# A helical minibinder for a putative acetyltransferase

The target was a putative acetyltransferase from *Chishuiella changwenlii*, or possibly one domain of it.

Target sequence: MINIRTDFTIRESTHKDIKIMVDIWYKASVISHDFIPLAYWQENIEAMETIYLPSSENYVIIKSGEIIGFVALINQYLASIFISPENQRMGVGKELMKFVKSIRNNLELKVYCKNEPTVQFYKSQGFSIIDNSIDDSTGEKEYVMQWIINN

The 67-residue binder began as: DEELYKELKALKKYLFGEAKIVMEEIEKAKNSKNFDKALYEELKKIARQLAVQIMAVKVEMIKLEQQ

Computed backbone of the complex, before any changes:
């Protein structure tokens, strides 16, 4: 069997990419957060499109000419990392994380406690739980997690 | 600055309270025996506008935390 290497390209997003990033965020969020009502994600589409993503430093990961995931940063805060559902478990999240670590000395994020697969992913990427909080918007508990370079 | 962050935190709490009320009104309208589509759609629009305002406050708070 020929082992086909998957070559990903990562670049900074453009304004044209915002709608694609919102679509990925929505689809991935609904799947990974079944403990949060669907309406929450629907009511936040405009906020993501008009406030959050335009206010963030965003990078897209591309496979075969298609955007298949993205990361959003606000300074050292890892605001979002999302992979299209069709491309999960292909090392895409690990590649995005490798990139972000190459341009930051430390990262902080929040992740819902009930999103156990994502918590385990961040732990595997060297993040540690440093605090807890409650997301007022959803009422759900979150971990605050941190990664520091050379730690 | 610290005073701005406190003001934003209070504003976020206020906006979240308004959003909770609107979401309750949406549920009442959705389940009403005499469904009023115009009211329902207006309430959903208000909810989306509140979500935008809450996100704007959240982004500013994140920026202050990361300085």
């Amino acid at each position: 069997m020929i082992n086909i290497r998957t070559d990903f390209t990562i670049r900074e997003s453009t304004h044209k990419d915002i709608k694609i990033m919102v679509d990925i965020w929505y689809k991935a969020s609904v799947i990974s957060h079944d403990f949060i009502p669907l309406a929450y994600w629907q009511e936040n589409i405009e906020a993501m499109e008009t406030i959050y993503l335009p206010s963030s430093e965003n990078y897209v990961i591309i496979k075969s000419g298609e955007i298949i995931g993205f990361v959003a940063l606000i300074n050292q805060y890892l605001a979002s990392i999302f992979i299209s559902p069709e491309n999960q478990r292909m090392g895409v999240g690990k590649e995005l994380m490798k990139f972000v670590k190459s341009i930051r000395n430390n990262l902080e994020l929040k992740v819902y406690c009930k999103n156990e697969p994502t918590v385990q992913f961040y732990k595997s990427q060297g993040f540690s739980i440093i605090d807890n909080s409650i997301d007022d918007s959803t009422g759900e508990k979150e971990y605050v997690m941190q990664w520091i370079i050379n730690n | 600055d610290e005073e701005l962050y406190k003001e934003l935190k209070a504003l976020k709490k206020y906006l979240f309270g308004e959003a909770k009320i609107v979401m309750e009104e949406i549920e009442k309208a959705k389940n009403s025996k005499n469904f009023d589509k115009a009211l329902y759609e207006e309430l959903k629009k208000i909810a989306r506008q509140l979500a935008v305002q809450i996100m704007a406050v959240k982004v500013e708070m994140i920026k202050l935390e990361q300085q």

The site took in a helical stretch of the target from Glu43 to Ser55, a patch from Ile74 to Tyr77, and a largely loop segment from Asp135 to Gly139. All structures and binding outcomes here came from computation, not measurement.

Each variant was built on, and compared with, the best design up to that point, called the parent sequence. Replacements always refer to the binder, whose contacts came from its first and second helices.

## The target's helical stretch and the Asp136 loop

Arg48→His changed a second-helix residue that lay against the target's Glu43. With this replacement, predicted binding came out weaker than for the parent sequence. No reliable bound arrangement emerged. Histidine is shorter than arginine and mostly neutral, so it probably suited this acidic neighbor less well.

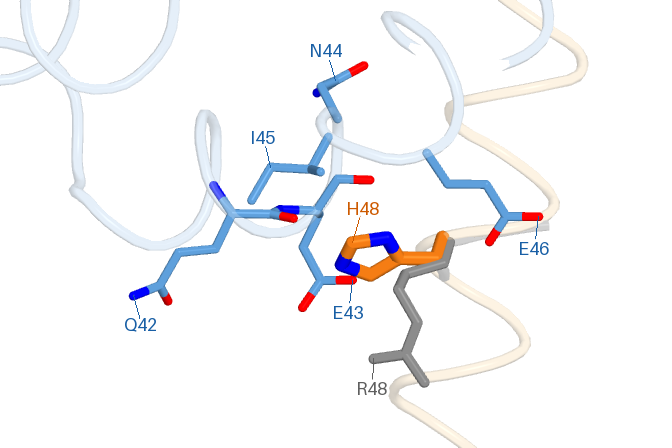
Arg48→His overlaid on the parent's pose near target Glu43 and Asn44, with the old side chain gray, the new one orange and target residues blue. In every panel, a dashed line is a polar contact in that particular model; some don't hold up in repeat predictions, and the text doesn't count them.

Phe16→Val/Met55→Asn altered both helices. Phe16, in the first, had rested on the target's Asp136 and Ser137, and Met55, in the second, on its Ala47, Ile51 and Tyr52. Computationally, this binder bound very unfavorably compared with the parent sequence. It could not be placed with confidence, and this variant alone could not separate the two changes.

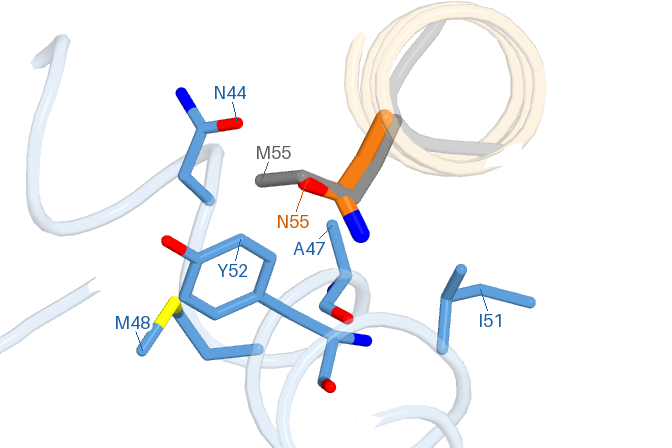
Met55→Asn overlaid on the parent's pose, with target Ala47, Ile51 and Tyr52.

Met55→His/Ala56→Phe replaced the same methionine and its neighbor, which only grazed the target's Ile51. When the pair was introduced, predicted binding declined sharply. The pose was again uncertain. A polar ring on a nonpolar patch, crowding from phenylalanine, or both could have been responsible.

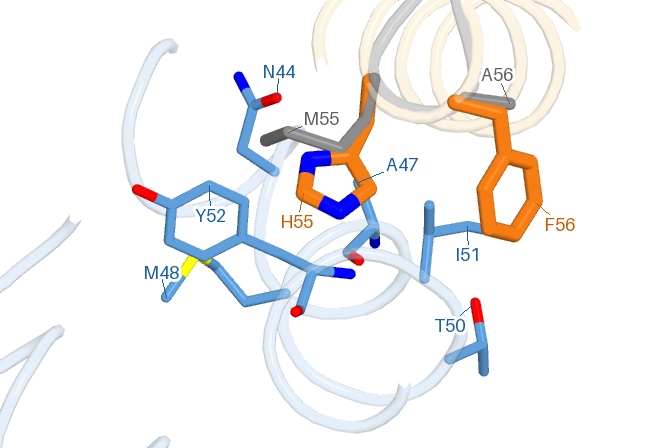
Met55→His/Ala56→Phe overlaid on the parent's pose, with target Ala47, Thr50, Ile51 and Tyr52.

Phe16→Val was then tried singly, removing the ring beside the target's Asp136 and Ser137. Taken alone, it was predicted to bind far more tightly than the parent sequence, and it was carried forward. Valine kept only the Asp136 contact, so perhaps a smaller side chain let the helix settle against this polar loop. The result also pointed to Asn55 as the liability in the earlier pair.

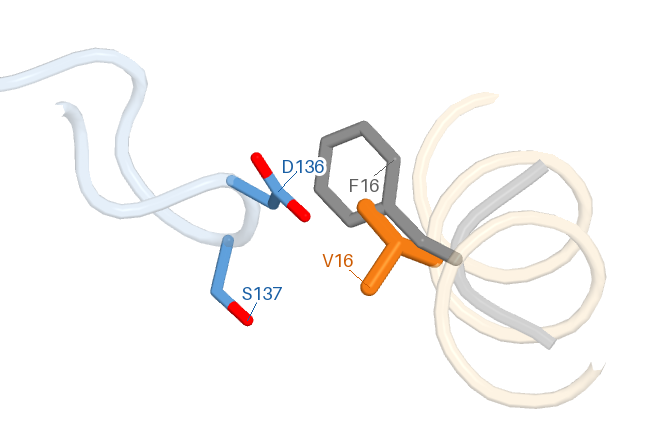
Phe16→Val beside target Asp136 and Ser137.

## The Gln76 loop and the middle of the interface

Gln66→Asn shortened a residue at the end of the second helix that touched the target's Asn75 and Gln76 and hydrogen-bonded to the Gln76 backbone. Modelled binding strength seemed far lower than for the parent sequence. Asparagine merely brushed target residues 75 to 77, and the salt bridge from binder Lys12 to target Asp136 also disappeared. The same amide, held one carbon closer, apparently could not reach its partner.

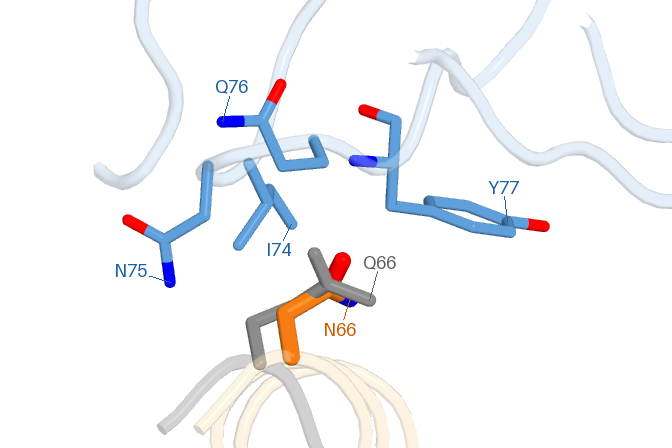
Gln66→Asn beside target Asn75, Gln76 and Tyr77.

Ala38→Glu/Gln66→Asn repeated that shortening and added a charge at a second-helix position with no lasting target contact. Predicted binding came out much weaker than for the parent sequence. No dependable pose was found. Asn66 had been costly by itself, so little could be learned about Glu38.

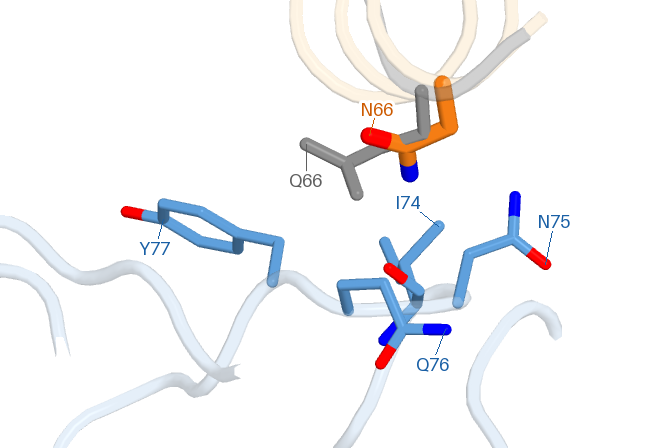
Gln66→Asn overlaid on the parent's pose, with target Asn75, Gln76 and Tyr77.

Met55→Phe put an aromatic ring where methionine met the target's Ala47, Ile51 and Tyr52. Computationally, it bound unfavorably compared with the parent sequence. Phenylalanine kept all three partners. Binder Lys20 gained a hydrogen bond to the target's Asp136 backbone and binder Val59 reached target Ser55, but the Lys12 salt bridge was lost. The rigid ring may have shifted the binder on this parent.

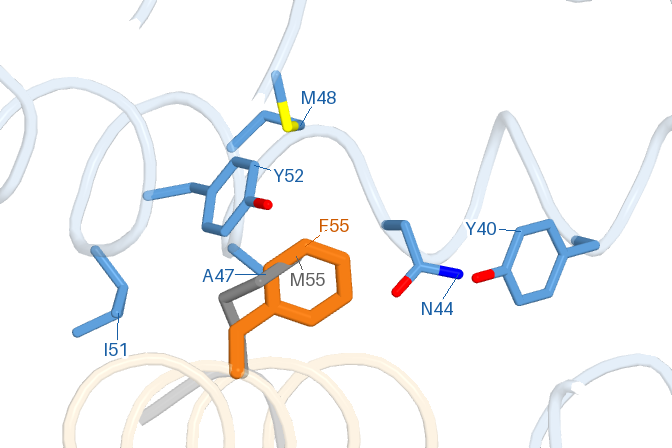
Met55→Phe among target Ala47, Ile51 and Tyr52.

Met55→Phe/Glu60→Ala combined that ring with the removal of a second-helix glutamate that had no consistent target partner. With both introduced, predicted binding declined steeply, and the pose became unreliable. The drop exceeded that for Phe55 alone, suggesting a cost from Ala60 that the contacts did not explain.

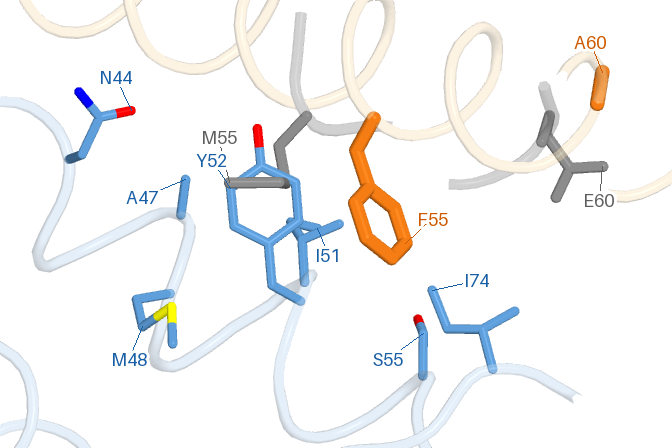
Met55→Phe/Glu60→Ala with target Ala47, Ile51, Tyr52 and Ile74.

## Around Glu43, Asp136 and Ile74

Ala47→Leu enlarged a second-helix residue that scarcely reached the target's Glu43. Taken alone, this variant might well bind as tightly as the parent sequence, by prediction, and it was not kept. Leucine lay against Glu43, but covering part of a charged side chain apparently earned little.

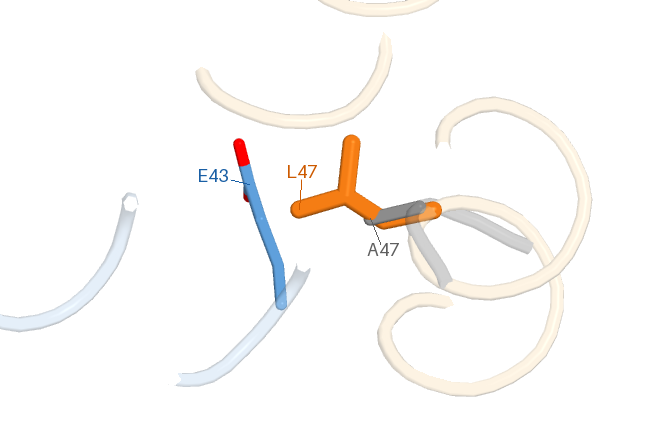
Ala47→Leu beside target Glu43.

Lys20→Trp replaced a first-helix lysine in only glancing contact with the target's Asp136. Predicted binding strength seemed far lower than for the parent sequence. No trustworthy complex was obtained. This parent may have had trouble accommodating the bulky ring, though the contacts offered no clear reason.

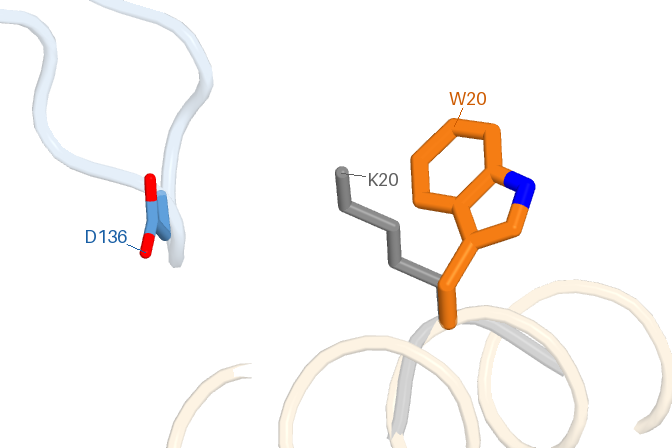
Lys20→Trp overlaid on the parent's pose beside target Asp136.

Ile62→Glu changed a second-helix residue nestled against the target's Ile74 and Tyr77. Computed binding came out much weaker than for the parent sequence. The binder had no well-defined placement. A carboxylate on this nonpolar surface would probably shed water without gaining a compensating partner.

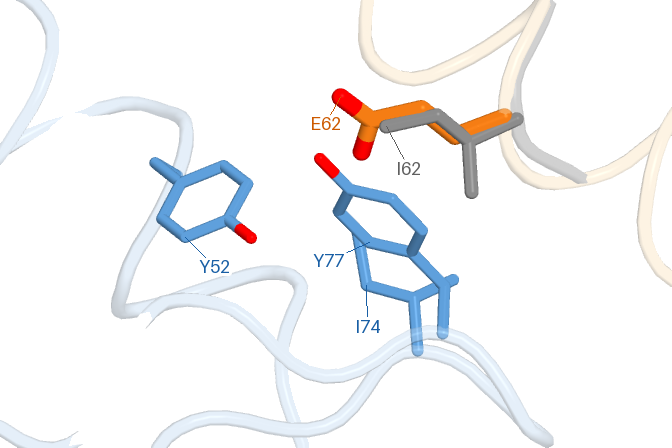
Ile62→Glu overlaid on the parent's pose, with target Tyr52, Ile74 and Tyr77.

Ala51→Asn added an amide where the second helix touched the target's Asn44. Computationally, this binder bound favorably compared with the parent sequence, and it became the new parent. Asn51 kept that contact and hydrogen-bonded to the target's Glu43 backbone, plausibly fixing the helix more precisely. Elsewhere, binder Lys20 bonded to the target's Asp136 backbone and binder Val59 met target Ser55.

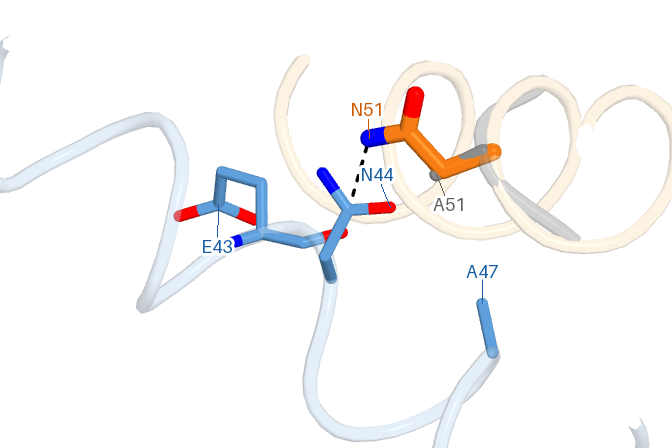
Ala51→Asn beside target Glu43, Asn44 and Ala47.

## The central patch and its flanks

Met55→Phe was tried on this parent, where methionine still lay on the target's Ala47, Ile51 and Tyr52. When it was introduced, predicted binding held steady, and methionine stayed. The ring touched the same three residues. Its earlier cost thus seemed to depend on the surrounding sequence, though it brought no gain in either setting.

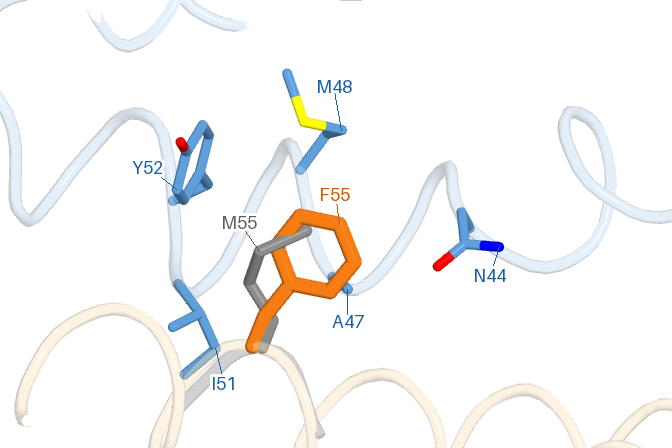
Met55→Phe among target Asn44, Ala47, Ile51 and Tyr52.

Lys20→Trp/Ala47→Leu replaced the lysine now bonded to the target's Asp136 backbone and an alanine that had no persistent contact. The predictions suggested this variant might well bind more tightly than the parent sequence, and both replacements were carried forward. Trp20 retained the backbone bond and spread over the target's Ser137 and Thr138, while Leu47 rested on Glu43. Contacts from binder Met23 to target Glu43 and binder Val59 to target Ser55 lapsed.

On the earlier parent, tryptophan alone had been strongly unfavorable and leucine neutral. Asn51, Leu47 or both may have positioned the binder to accept the ring. Neither replacement was tested singly alongside Asn51, so the credit belonged to the pair.

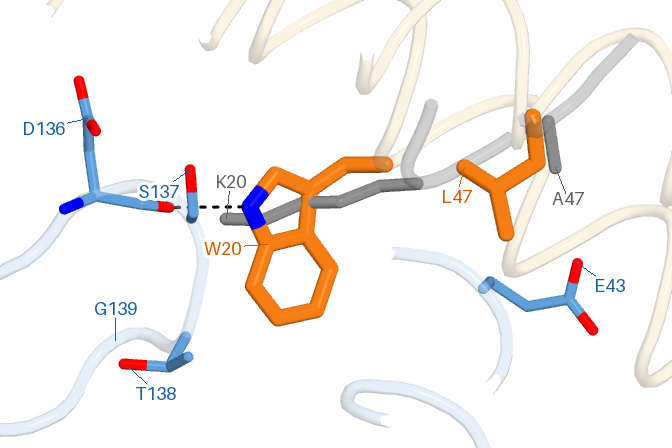
Lys20→Trp/Ala47→Leu with target Glu43, Asp136, Ser137 and Thr138.

Val59→Phe/Gln66→Glu changed a second-helix valine lying on the target's Tyr52 and Ile74, and the glutamine that touched target residues 75 to 77 and bonded to the Gln76 backbone. Modelled binding strength seemed far lower than for the parent sequence. Phe59 added contacts with the target's Ser55 and Ser56, while Glu66 lost Tyr77 and the hydrogen bond. Glutamate lacks glutamine's hydrogen-bond donor, but crowding by the ring could equally have mattered.

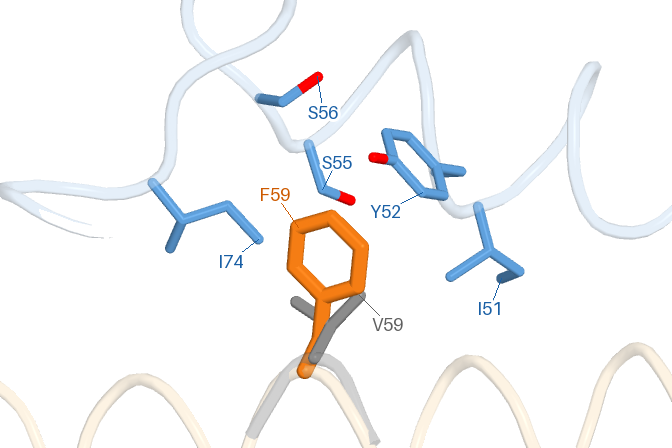
Val59→Phe among target Tyr52, Ser55, Ser56 and Ile74.

Val52→Tyr enlarged a second-helix residue seated on the target's Glu46, Ala47 and Ile51. With this replacement, predicted binding came out much weaker than for the parent sequence. Tyrosine hydrogen-bonded to Glu46 but left Ile51, and binder Lys58 lost its salt bridge to target Asp135. Binder Val16 and Val59 picked up target Ser137 and Ser55, respectively. The large ring probably displaced the helix at a cost these gains could not repay.

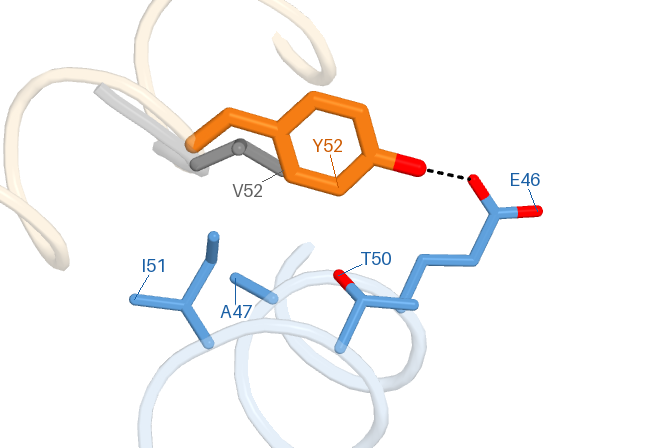
Val52→Tyr beside target Glu46, Ala47, Thr50 and Ile51.

## The acidic edges of the site

Trp20→Arg/Met23→Arg put two positive charges on the first helix. Trp20 had engaged the target's Asp136 to Thr138, and Met23 had just skimmed Ser137. Computationally, this binder bound comparably to the parent sequence, which was retained. Arg20 hardly reached Asp136, but Arg23 formed a salt bridge with target Glu43. Binder Arg48 switched its salt bridge from Glu43 to Glu46, Asn51 gained a hydrogen bond to Glu43, and Val59 regained target Ser55. These contacts may have offset the lost loop packing.

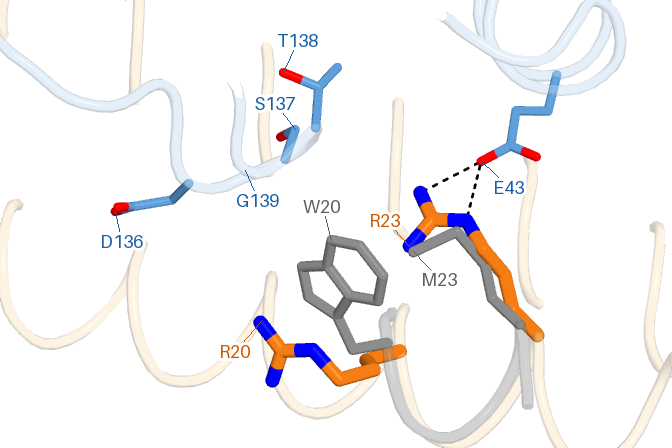
Trp20→Arg/Met23→Arg with target Glu43, Asp136, Ser137 and Thr138.

Leu47→Glu replaced the leucine resting on the target's Glu43. When it was introduced, predicted binding declined. Glu47 still touched Glu43, bringing two negative charges together. That repulsion likely outweighed a new salt bridge between binder Lys44 and Glu43.

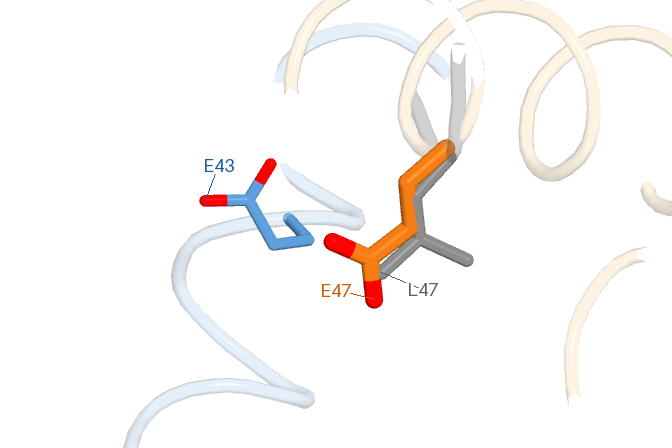
Leu47→Glu beside target Glu43.

Trp20→Phe/Met55→Phe replaced the tryptophan on the target's Asp136 loop and the methionine on its Ala47, Ile51 and Tyr52. By prediction, this variant might well bind less tightly than the parent sequence. Phe55 kept its partners and binder Val59 reached target Ser55, but Phe20 lost the backbone bond and only grazed Asp136 and Ser137. Phenylalanine lacks tryptophan's ring NH, a plausible cause, although Phe55 had also been costly on one earlier parent.

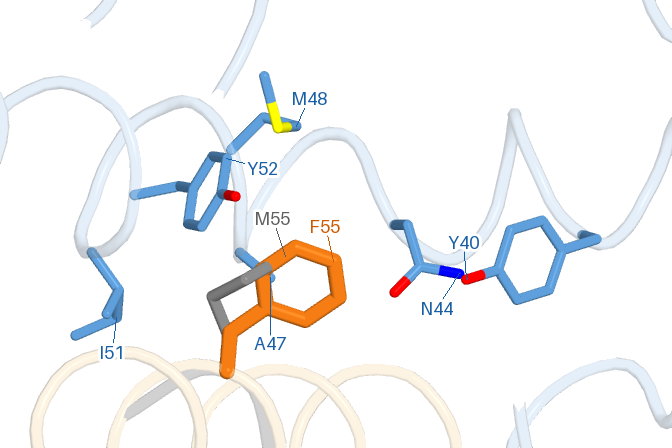
Met55→Phe with target Ala47, Met48, Ile51 and Tyr52.

## The complex as a whole

The best design carried Phe16→Val/Lys20→Trp/Ala47→Leu/Ala51→Asn. It was predicted to bind far better than the starting design, with a confidently modelled interface.

Final sequence: DEELYKELKALKKYLVGEAWIVMEEIEKAKNSKNFDKALYEELKKILRQLNVQIMAVKVEMIKLEQQ

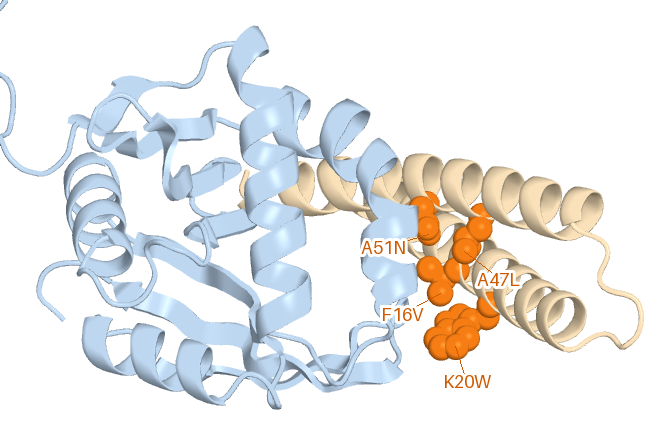
The final complex, with the target pale blue, the binder pale orange and the side chains that differ from the start as orange spheres.

At the center, the predictions favored moderately sized nonpolar side chains at binder positions 52, 55, 59 and 62, covering the target's Ala47, Ile51, Tyr52, Ile74 and Tyr77. Variants with polar residues at 55 or 62, or large rings at 52 or 59, fared badly, though several carried a second change. At position 66 they favored glutamine, with the reach and the donor to bond to the target's Gln76 backbone.

Around the target's Glu43, they favored binder Arg48 for its charge, Asn51 for a backbone hydrogen bond, and an uncharged residue at 47. Along the Asp136 loop, they favored a small residue at 16, while binder Lys12 and Lys58 paired with target Asp136 and Asp135. Trp20 suited that loop only in designs that also had Leu47 and Asn51, and arginines at 20 and 23 did about as well.

The changes to avoid, by these predictions, were a negative charge beside Glu43, polar groups on the nonpolar center, a shorter side chain at 66, and bulk that added contacts at the expense of existing ones.